The nanobody covers a patch of a GntR family transcriptional regulator from Pseudomonadota where β-strands lie beside a helix and nearby loops. Every effect on binding described here, like every structure, comes from computational prediction rather than laboratory measurement.

Target sequence: MTAGIALQGSGIHAAPAPASLPQLDGNARLGELLPRDRKPLYAQFAHMLRRAITEGRLEAGAALPPERDLAAEYGVSRITIRKAIAELAEDGLLTRKQGAGTTVTRRIEQNFSRISSFSEEMTARGQLPSSAWILRAAGAVTPVEAMQLNLSPGAPVMRFHRVRIADDAPMAIEFSTVPSYCLSGIDDVSESLYAALALTGHRPVRALQRLRAVPFTGSQARLLRVEAGTPGLLIERCGFLRDGRPVEYTQSYYRGDTYDFVAELTDL

Starting nanobody sequence: QVQLQESGGGLVQPGGSLRLSCAASGTTFRRNLVGWYRQAPGKERELVASILLPYSIEYAESVEGRFTISRDNVKNTLYLQMNSLKPEDTAMYYCRDNFNQSWGQGTQVTVSS

Folding the sequences together gives this model.
Amino acid sequence: MTAGIALQGSGIHAAPAPASLPQLDGNARLGELLPRDRKPLYAQFAHMLRRAITEGRLEAGAALPPERDLAAEYGVSRITIRKAIAELAEDGLLTRKQGAGTTVTRRIEQNFSRISSFSEEMTARGQLPSSAWILRAAGAVTPVEAMQLNLSPGAPVMRFHRVRIADDAPMAIEFSTVPSYCLSGIDDVSESLYAALALTGHRPVRALQRLRAVPFTGSQARLLRVEAGTPGLLIERCGFLRDGRPVEYTQSYYRGDTYDFVAELTDL
Amino acid sequence: QVQLQESGGGLVQPGGSLRLSCAASGTTFRRNLVGWYRQAPGKERELVASILLPYSIEYAESVEGRFTISRDNVKNTLYLQMNSLKPEDTAMYYCRDNFNQSWGQGTQVTVSS
């Protein structure tokens, strides 16, 4: 007998993505509009929708009901609903597709264990990266920069400070410093710092980075179109060449409401 | 070479208004941090207002609600609308393109009673 008891295949089932992603149920789930309040109705609706997204009551990928249905449900004009949705789309919380409706923007899952630039990550996701420039300047190294970049006091560096943007939505505030010997000049960097470094043979091949949770200041929140005190993810990276020289010190403030940083852990 | 040219300063009575302009050449103001600074006699130059993106504007506390910064990207010109002017607003006003670390020559604003 032992007869042929077939070995059971794997008992492990890959769970499919949840087929029942939360949908807006329609009735009073977002909150209540107050026509006599000082805030315009569109701002009230935008606030309710934002809270639902950030609190997880509307999950990534969830579809919103059509604008007509929302307008009817909340007793407001379609223009009011459209304006609120447009505001959240500009903030990067909603994604609109022509003829296909509006969904809660899927969170970006960035590989925390791989060296890549913001531009490379966004391009790989099919998004258009761009920048709003706070500062692009040469200068002398600060003590912190000197320590991180292993440079002597007074050594020349180049600094690149900017708001990083994907498909017109602000995503991160980035402060990068590199030794001046890594580039011909500050104009070498148009969009991607790593692309510019690669052209001179100074693209990092190894990095150490740290992640901290921080609340955004009022100024940071305005730059990122989030509320003051919104949780942010501060990533500090020190990048190294193959020969061990540090060539990048970057502090990046990512929106905590749009980013997940993911790492696969193994024993070996 | 970046050049910044301010205009619109002058003598005005308290409570009056002025509109400063800064025309830029050799750079574009679009998506650069640009702003207005002022320097009163014997004082350090201080930020008055700055703009990076349409929704990202900063004002000094002393001018908030009275001054409005704006930018015309087609004309490549930065503006400062100054209302309800006070004698303490008397200063040389400078346009700055922080991306290029460039300053204009300045325009004098004098508010006298």
């Amino acid at each position: 007998m032992t007869a042929g008891i077939a070995l059971q295949g794997s008992g492990i089932h890959a769970a499919p993505a949840p087929a029942s992603l939360p949908q807006l149920d329609g009735n009073a789930r977002l909150g209540e509009l107050l026509p006599r309040d000082r805030k315009p109705l569109y701002a009230q609706f935008a606030h309710m929708l934002r809270r639902a997204i950030t609190e997880g009551r509307l999950e990534a990928g969830a579809a919103l009901p059509p604008e007509r249905d929302l307008a009817a449900e909340y007793g407001v004009s379609r223009i009011t609903i459209r304006k609120a949705i447009a505001e959240l789309a500009e903030d990067g919380l909603l994604t609109r597709k022509q003829g296909a409706g509006t969904t809660v923007t899927r969170r970006i899952e960035q590989n925390f264990s791989r060296i890549s630039s913001f531009s490379e990550e966004m391009t790989a996701r099919g998004q258009l990266p761009s920048s709003a420039w706070i500062l692009r300047a040469a200068g002398a190294v600060t003590p912190v920069e000197a320590m991180q970049l292993n440079l002597s006091p007074g050594a020349p560096v180049m600094r690149f400070h900017r708001v990083r943007i994907a498909d017109d939505a602000p995503m991160a505030i980035e402060f990068s410093t590199v030794p001046s010997y890594c580039l011909s000049g500050i104009d070498d960097v148009s969009e991607s710092l790593y692309a510019a470094l690669a052209l001179t043979g100074h693209r990092p091949v190894r990095a150490l980075q740290r992640l901290r949770a921080v609340p955004f200041t009022g100024s940071q929140a305005r730059l990122l179109r989030v509320e003051a005190g919104t949780p942010g993810l501060l990533i500090e990276r020190c990048g190294f060449l193959r020969d061990g020289r540090p060539v990048e010190y970057t502090q990046s403030y990512y929106r905590g409401d749009t980013y997940d940083f993911v790492a696969e852990l193994t024993d070996l | 070479q970046v050049q910044l040219q301010e205009s619109g300063g002058g003598l005005v009575q308290p409570g009056g208004s002025l509109r400063l302009s800064c025309a830029a050449s050799g750079t574009t103001f679009r998506r650069n941090l640009v702003g207005w600074y002022r320097q009163a006699p014997g004082k350090e130059r201080e930020l008055v207002a700055s703009i990076l993106l349409p929704y990202s504007i900063e004002y000094a506390e002393s001018v908030e609600g009275r001054f409005t910064i704006s930018r015309d990207n087609v004309k490549n010109t930065l503006y400062l609308q100054m209302n309800s002017l006070k004698p303490e607003d008397t200063a040389m006003y400078y346009c700055r393109d922080n991306f290029n670390q460039s300053w204009g020559q300045g325009t004098q604003v004098t508010v006298s009673s």

Residues are numbered sequentially along each chain, without an antibody numbering scheme. In the starting model, the binder's Arg31 and Leu33 (CDR1) form backbone hydrogen bonds with target Trp133, on a strand running from Ser130 to Ala137. Arg31 also forms a salt bridge with target Asp168. CDR2 spans that strand and the helix carrying target Arg222 and Leu223, while CDR3 lies farther along the strand. All mutations are in the binder, and each variant is made from and compared with the best design so far.

Tryptophan in place of Phe99, in CDR3, is predicted to diminish binding. Phenylalanine rests against target Trp133 and Arg136, whereas the variant cannot be placed reliably on the target. The double ring may be too large for this site.

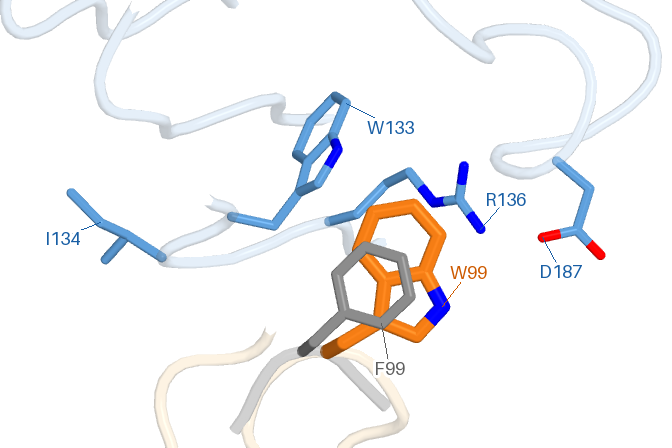
Tryptophan in place of Phe99, overlaid on the earlier design's pose near target Trp133, Ile134 and Arg136, with the old side chain gray, the new one orange and target residues blue. Only one of the repeated predictions is pictured each time, with dashes for its possible hydrogen bonds; the text goes by what most predictions agree on, which may be fewer bonds.

Phenylalanine in place of Leu53, in CDR2, is strongly disfavored by the calculation. Leucine contacts target Ala132, and with the rigid, larger ring no dependable binding arrangement emerges, which suggests a poor fit.

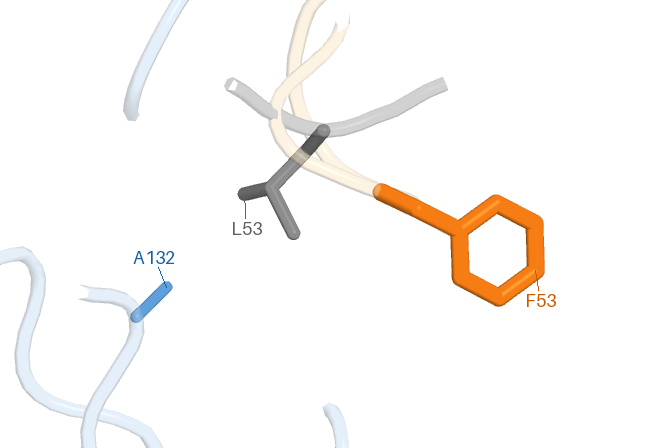
Phenylalanine in place of Leu53, with target Ala132.

Tyrosine in place of Phe99 is predicted to be beneficial and is carried forward. The ring still lies against target Trp133 and Arg136, and the residue's backbone now hydrogen-bonds to Arg136. Binder Ser56 also gains contact with target Leu223. Tyrosine probably preserves the fit of a single ring, although the contacts show no direct role for its hydroxyl.

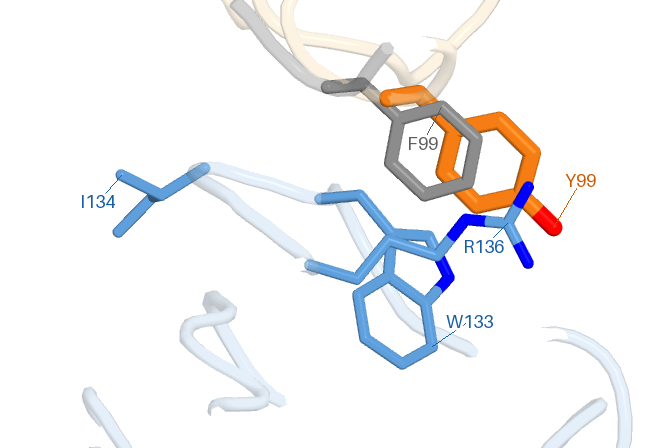
Tyrosine in place of Phe99, with target Trp133, Ile134 and Arg136.

Alanine in place of Ser56, in CDR2, is predicted to boost binding greatly and joins Tyr99 in the best design so far. Both residues touch target Leu223, so no new partner accounts for the gain. A methyl group likely suits this nonpolar neighbor better than a hydroxyl, which is costly to shield from water.

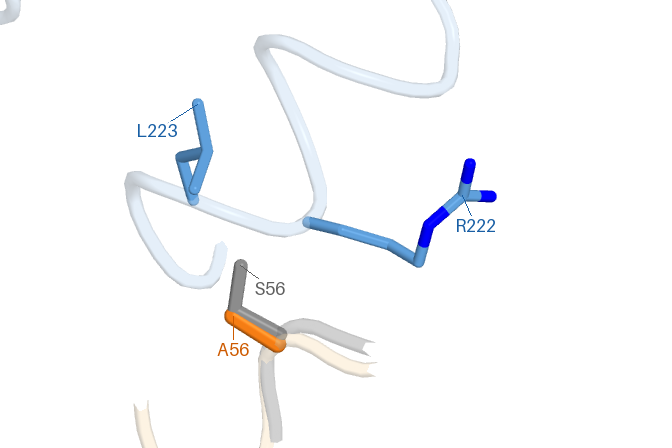
Alanine in place of Ser56, with target Arg222 and Leu223.

Isoleucine in place of Leu52, also in CDR2, is predicted to be neutral, and leucine stays. Isoleucine keeps the contacts with target Ala132 and Trp133 and adds Ile134. The two isomers appear to fill this space about equally well.

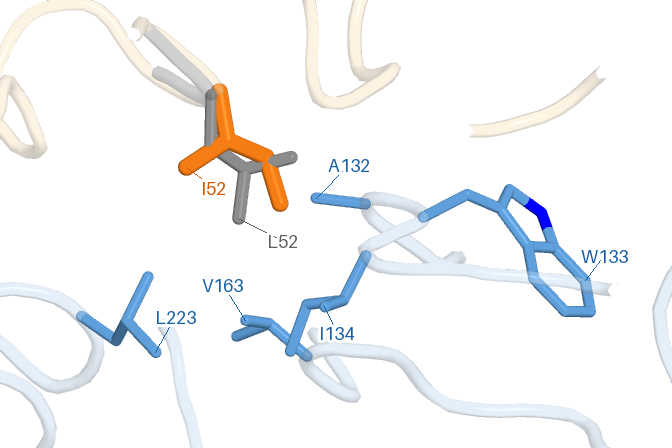
Isoleucine in place of Leu52, with target Ala132, Trp133, Ile134, Val163 and Leu223.

With phenylalanine in place of Leu52, the design ranks far lower. Leucine sits against target Ala132 and Trp133, but the variant's position on the target is uncertain. A space that accepts either aliphatic isomer may be too tight for an aromatic ring.

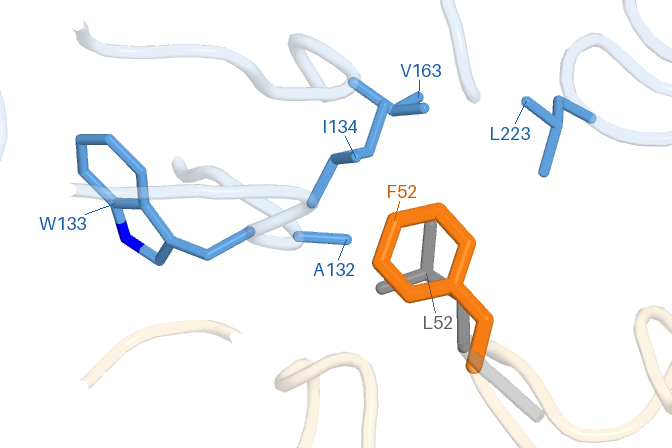
Phenylalanine in place of Leu52, with target Ala132, Trp133, Ile134, Val163 and Leu223.

Glutamine in place of Asn98, in CDR3, is predicted to be harmful. Asparagine hydrogen-bonds to the backbone of target Ile134, while glutamine loses that bond and leans on Leu135. The extra methylene probably carries the amide past its partner.

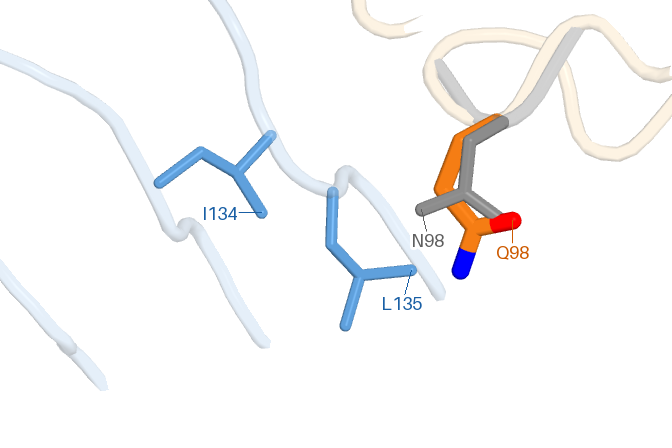
Glutamine in place of Asn98, with target Ile134 and Leu135.

Aspartate in place of Asn98 is predicted to be highly deleterious. It only grazes target Ile134, and the hydrogen bond that binder Asn100 makes to target Arg136 in the best design so far also disappears. Aspartate matches asparagine in size but is charged and lacks a side-chain hydrogen-bond donor, suggesting that the site needs the amide as well as the right length.

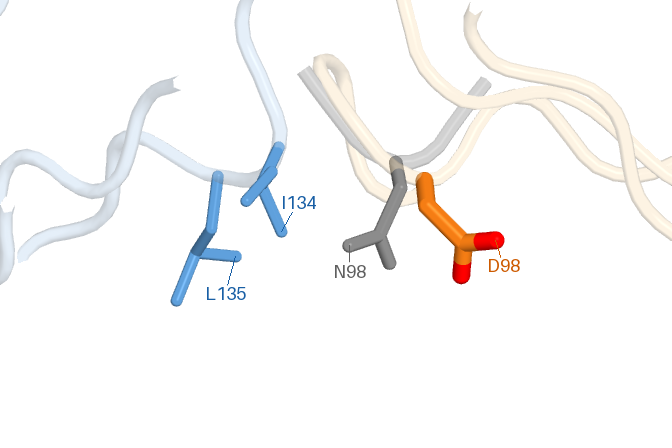
Aspartate in place of Asn98, with target Ile134 and Leu135.

Phenylalanine in place of Leu53, now alongside Ala56 and Tyr99, again ranks far lower. This time the complex can be modelled, and the ring contacts target Ile165 instead of Ala132. Neighboring binder Leu52 exchanges target Trp133 for Leu223, as though the bulkier residue shifts the loop.

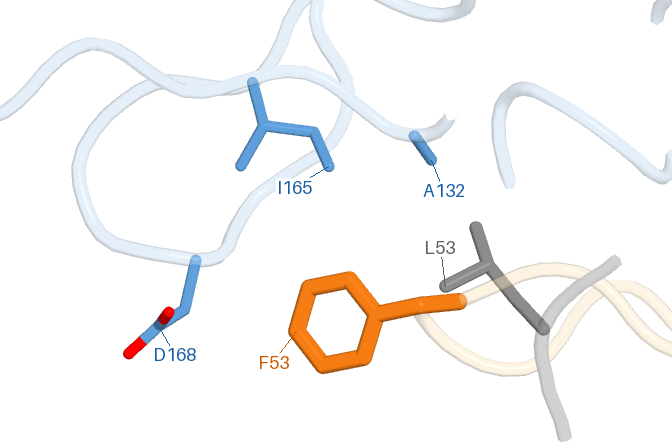
Phenylalanine in place of Leu53, with target Ala132, Ile165 and Asp168.

Valine in place of Leu53 is predicted to diminish binding. The shorter side chain hardly reaches target Ala132, against which leucine packs. Together with the phenylalanine results, this suggests that the position needs leucine's reach without added bulk.

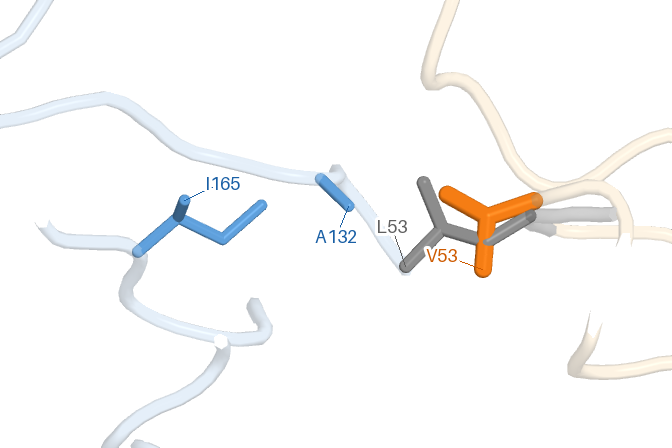
Valine in place of Leu53, with target Ala132 and Ile165.

Glutamine in place of Ile57, in CDR2, is predicted to be harmless but brings no advantage, so isoleucine remains. Either residue merely brushes target Arg222, although binder Leu52 gains contact with target Leu223 in the variant. Such a peripheral position plausibly tolerates both polar and nonpolar side chains.

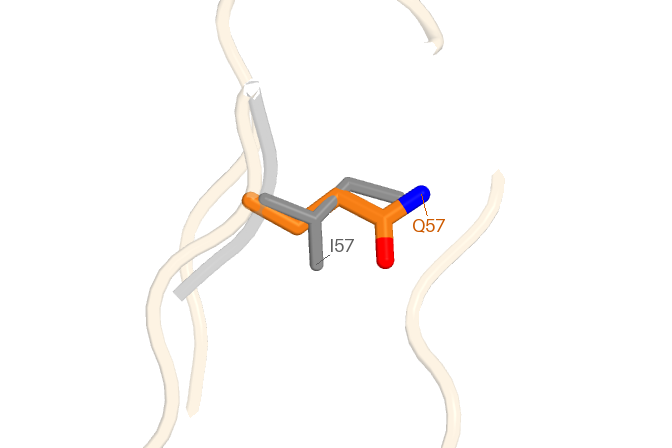
Glutamine in place of Ile57, with no target residue close enough to be drawn.

Lysine in place of Ala56 is heavily disfavored by the calculation. Alanine fits against target Leu223, whereas the lysine variant yields no trustworthy model of the complex. A long, positive side chain may both crowd Leu223 and be repelled by target Arg222.

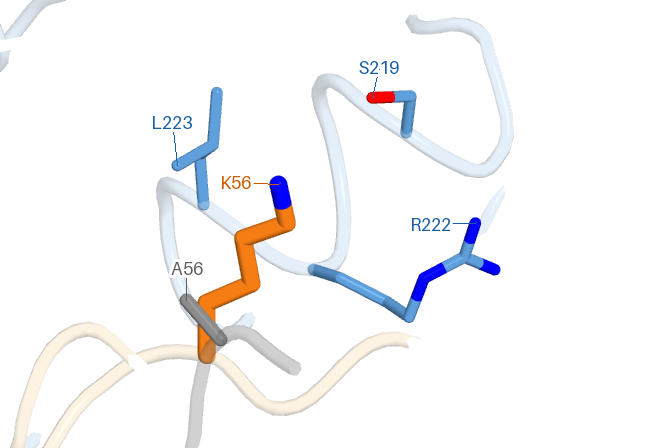
Lysine in place of Ala56, with target Ser219, Arg222 and Leu223.

Isoleucine in place of Tyr99 ranks lower. It touches target Trp133, Ile134, Leu135 and Arg136, but tyrosine's hydrogen bond to Arg136 is gone. Binder Asn100 loses its own bond to Arg136, and binder Gln101 leaves target Ala137. Despite the wider contact, a branched side chain seems to seat CDR3 less well than a single flat ring.

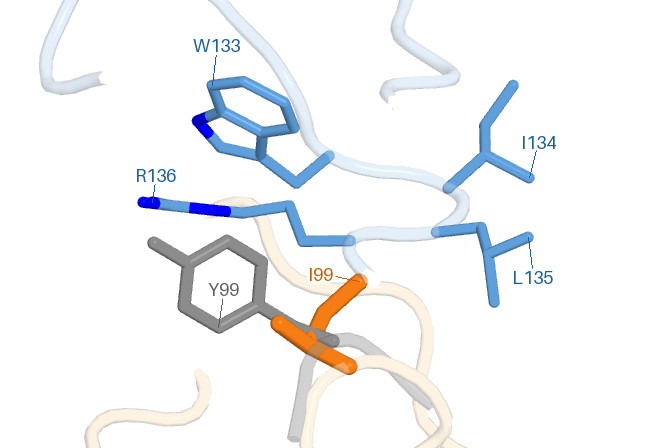
Isoleucine in place of Tyr99, with target Trp133, Ile134, Leu135 and Arg136.

Tryptophan in place of Tyr55, in CDR2, is predicted to be helpful and is retained together with Ala56 and Tyr99. Tyrosine lies against target Arg225. Tryptophan keeps that contact, extends to target Pro170 and hydrogen-bonds to the backbone of target Leu223. The broader ring and its NH donor probably both contribute.

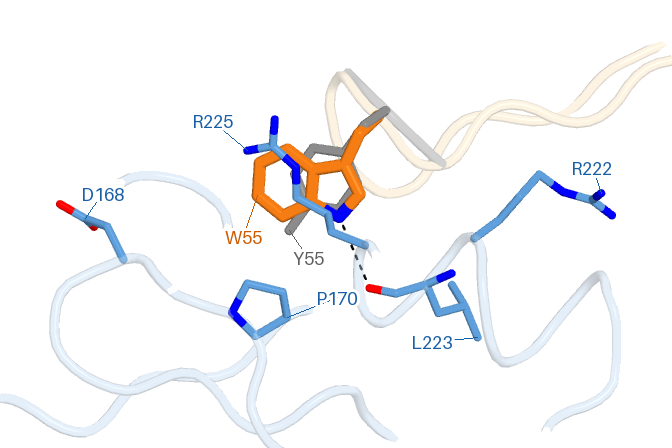
Tryptophan in place of Tyr55, with target Pro170, Leu223 and Arg225.

Glycine in place of Leu52 is predicted to diminish binding sharply. It removes the side chain that meets target Ala132 and Trp133, and the calculation cannot settle on a pose. Lost nonpolar packing and a more flexible loop are both plausible causes.

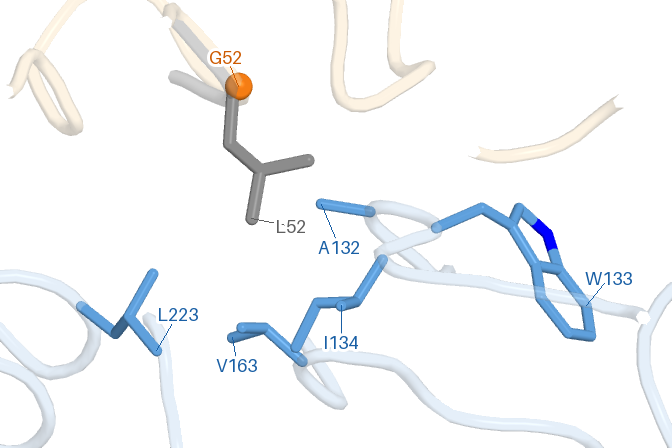
Glycine in place of Leu52, overlaid on the earlier design's pose near target Ala132, Trp133, Ile134, Val163 and Leu223.

Histidine in place of Ala56 is predicted to be deleterious. It touches target Arg222 as well as Leu223, and binder Arg31 gains contact with target Ile165, but the salt bridge from binder Glu58 to Arg222 breaks. The ring may disturb that arginine, consistent with a site that prefers a small, nonpolar residue.

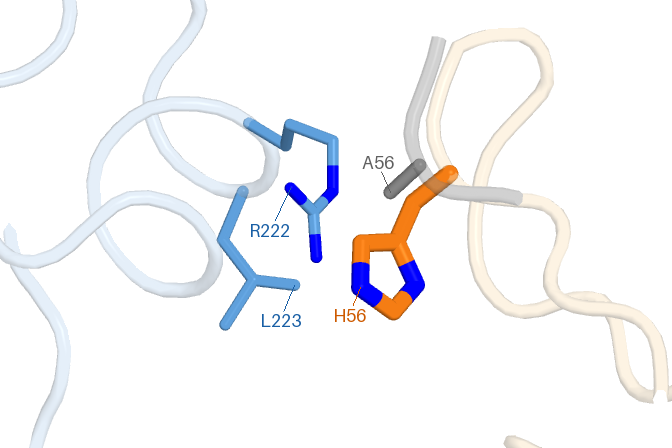
Histidine in place of Ala56, with target Arg222 and Leu223.

Asparagine in place of Gln101, in CDR3, ranks about level and is not adopted. Glutamine rests on target Ala137, while the shorter asparagine makes no consistent contact with the target. Binder Arg31 again picks up target Ile165. The Ala137 contact therefore seems to contribute little.

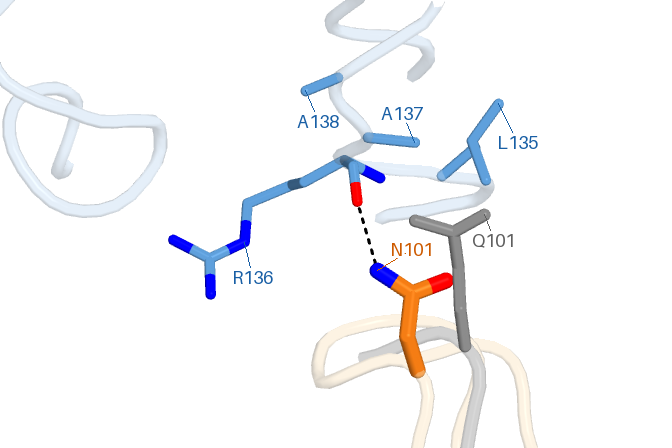
Asparagine in place of Gln101, with target Leu135, Arg136, Ala137 and Ala138.

The best design overall carries tryptophan in place of Tyr55, alanine in place of Ser56 and tyrosine in place of Phe99. It ranks far higher than the starting nanobody, and its interface is predicted with confidence.

Final nanobody sequence: QVQLQESGGGLVQPGGSLRLSCAASGTTFRRNLVGWYRQAPGKERELVASILLPWAIEYAESVEGRFTISRDNVKNTLYLQMNSLKPEDTAMYYCRDNYNQSWGQGTQVTVSS

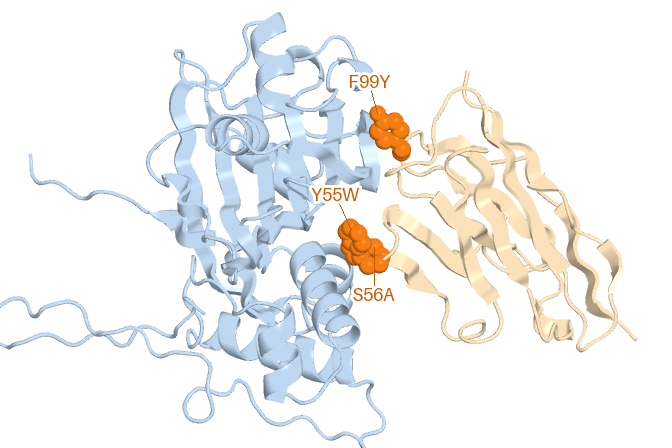
The whole final complex, with the target pale blue, the binder pale orange and the side chains that differ from the start as orange spheres.

Along the target's strand, the predictions favor medium-sized aliphatic residues against Ala132: leucine or isoleucine at binder position 52 and leucine at 53. They also favor asparagine at 98, bonding to the backbone of target Ile134, and a single aromatic ring at 99, preferably tyrosine, against target Trp133 and Arg136. At the helix, they favor alanine at 56 beside target Leu223, and tryptophan at 55 reaching target Pro170 and Arg225. The final model also holds the CDR1 backbone bonds to target Trp133 and links binder Arg31, Glu58 and Asn100 to target Asp168, Arg222 and Arg136, respectively, although no variant tests these binder residues directly.

The predictions argue against phenylalanine at 52 or 53, glycine at 52, valine at 53, large or charged residues at 56, glutamine or aspartate at 98, and tryptophan or isoleucine at 99. Positions 57 and 101 each tolerate the one substitution tried. Overall, they favor closely fitted side chains that preserve hydrogen bonds and salt bridges over those that simply touch more of the target.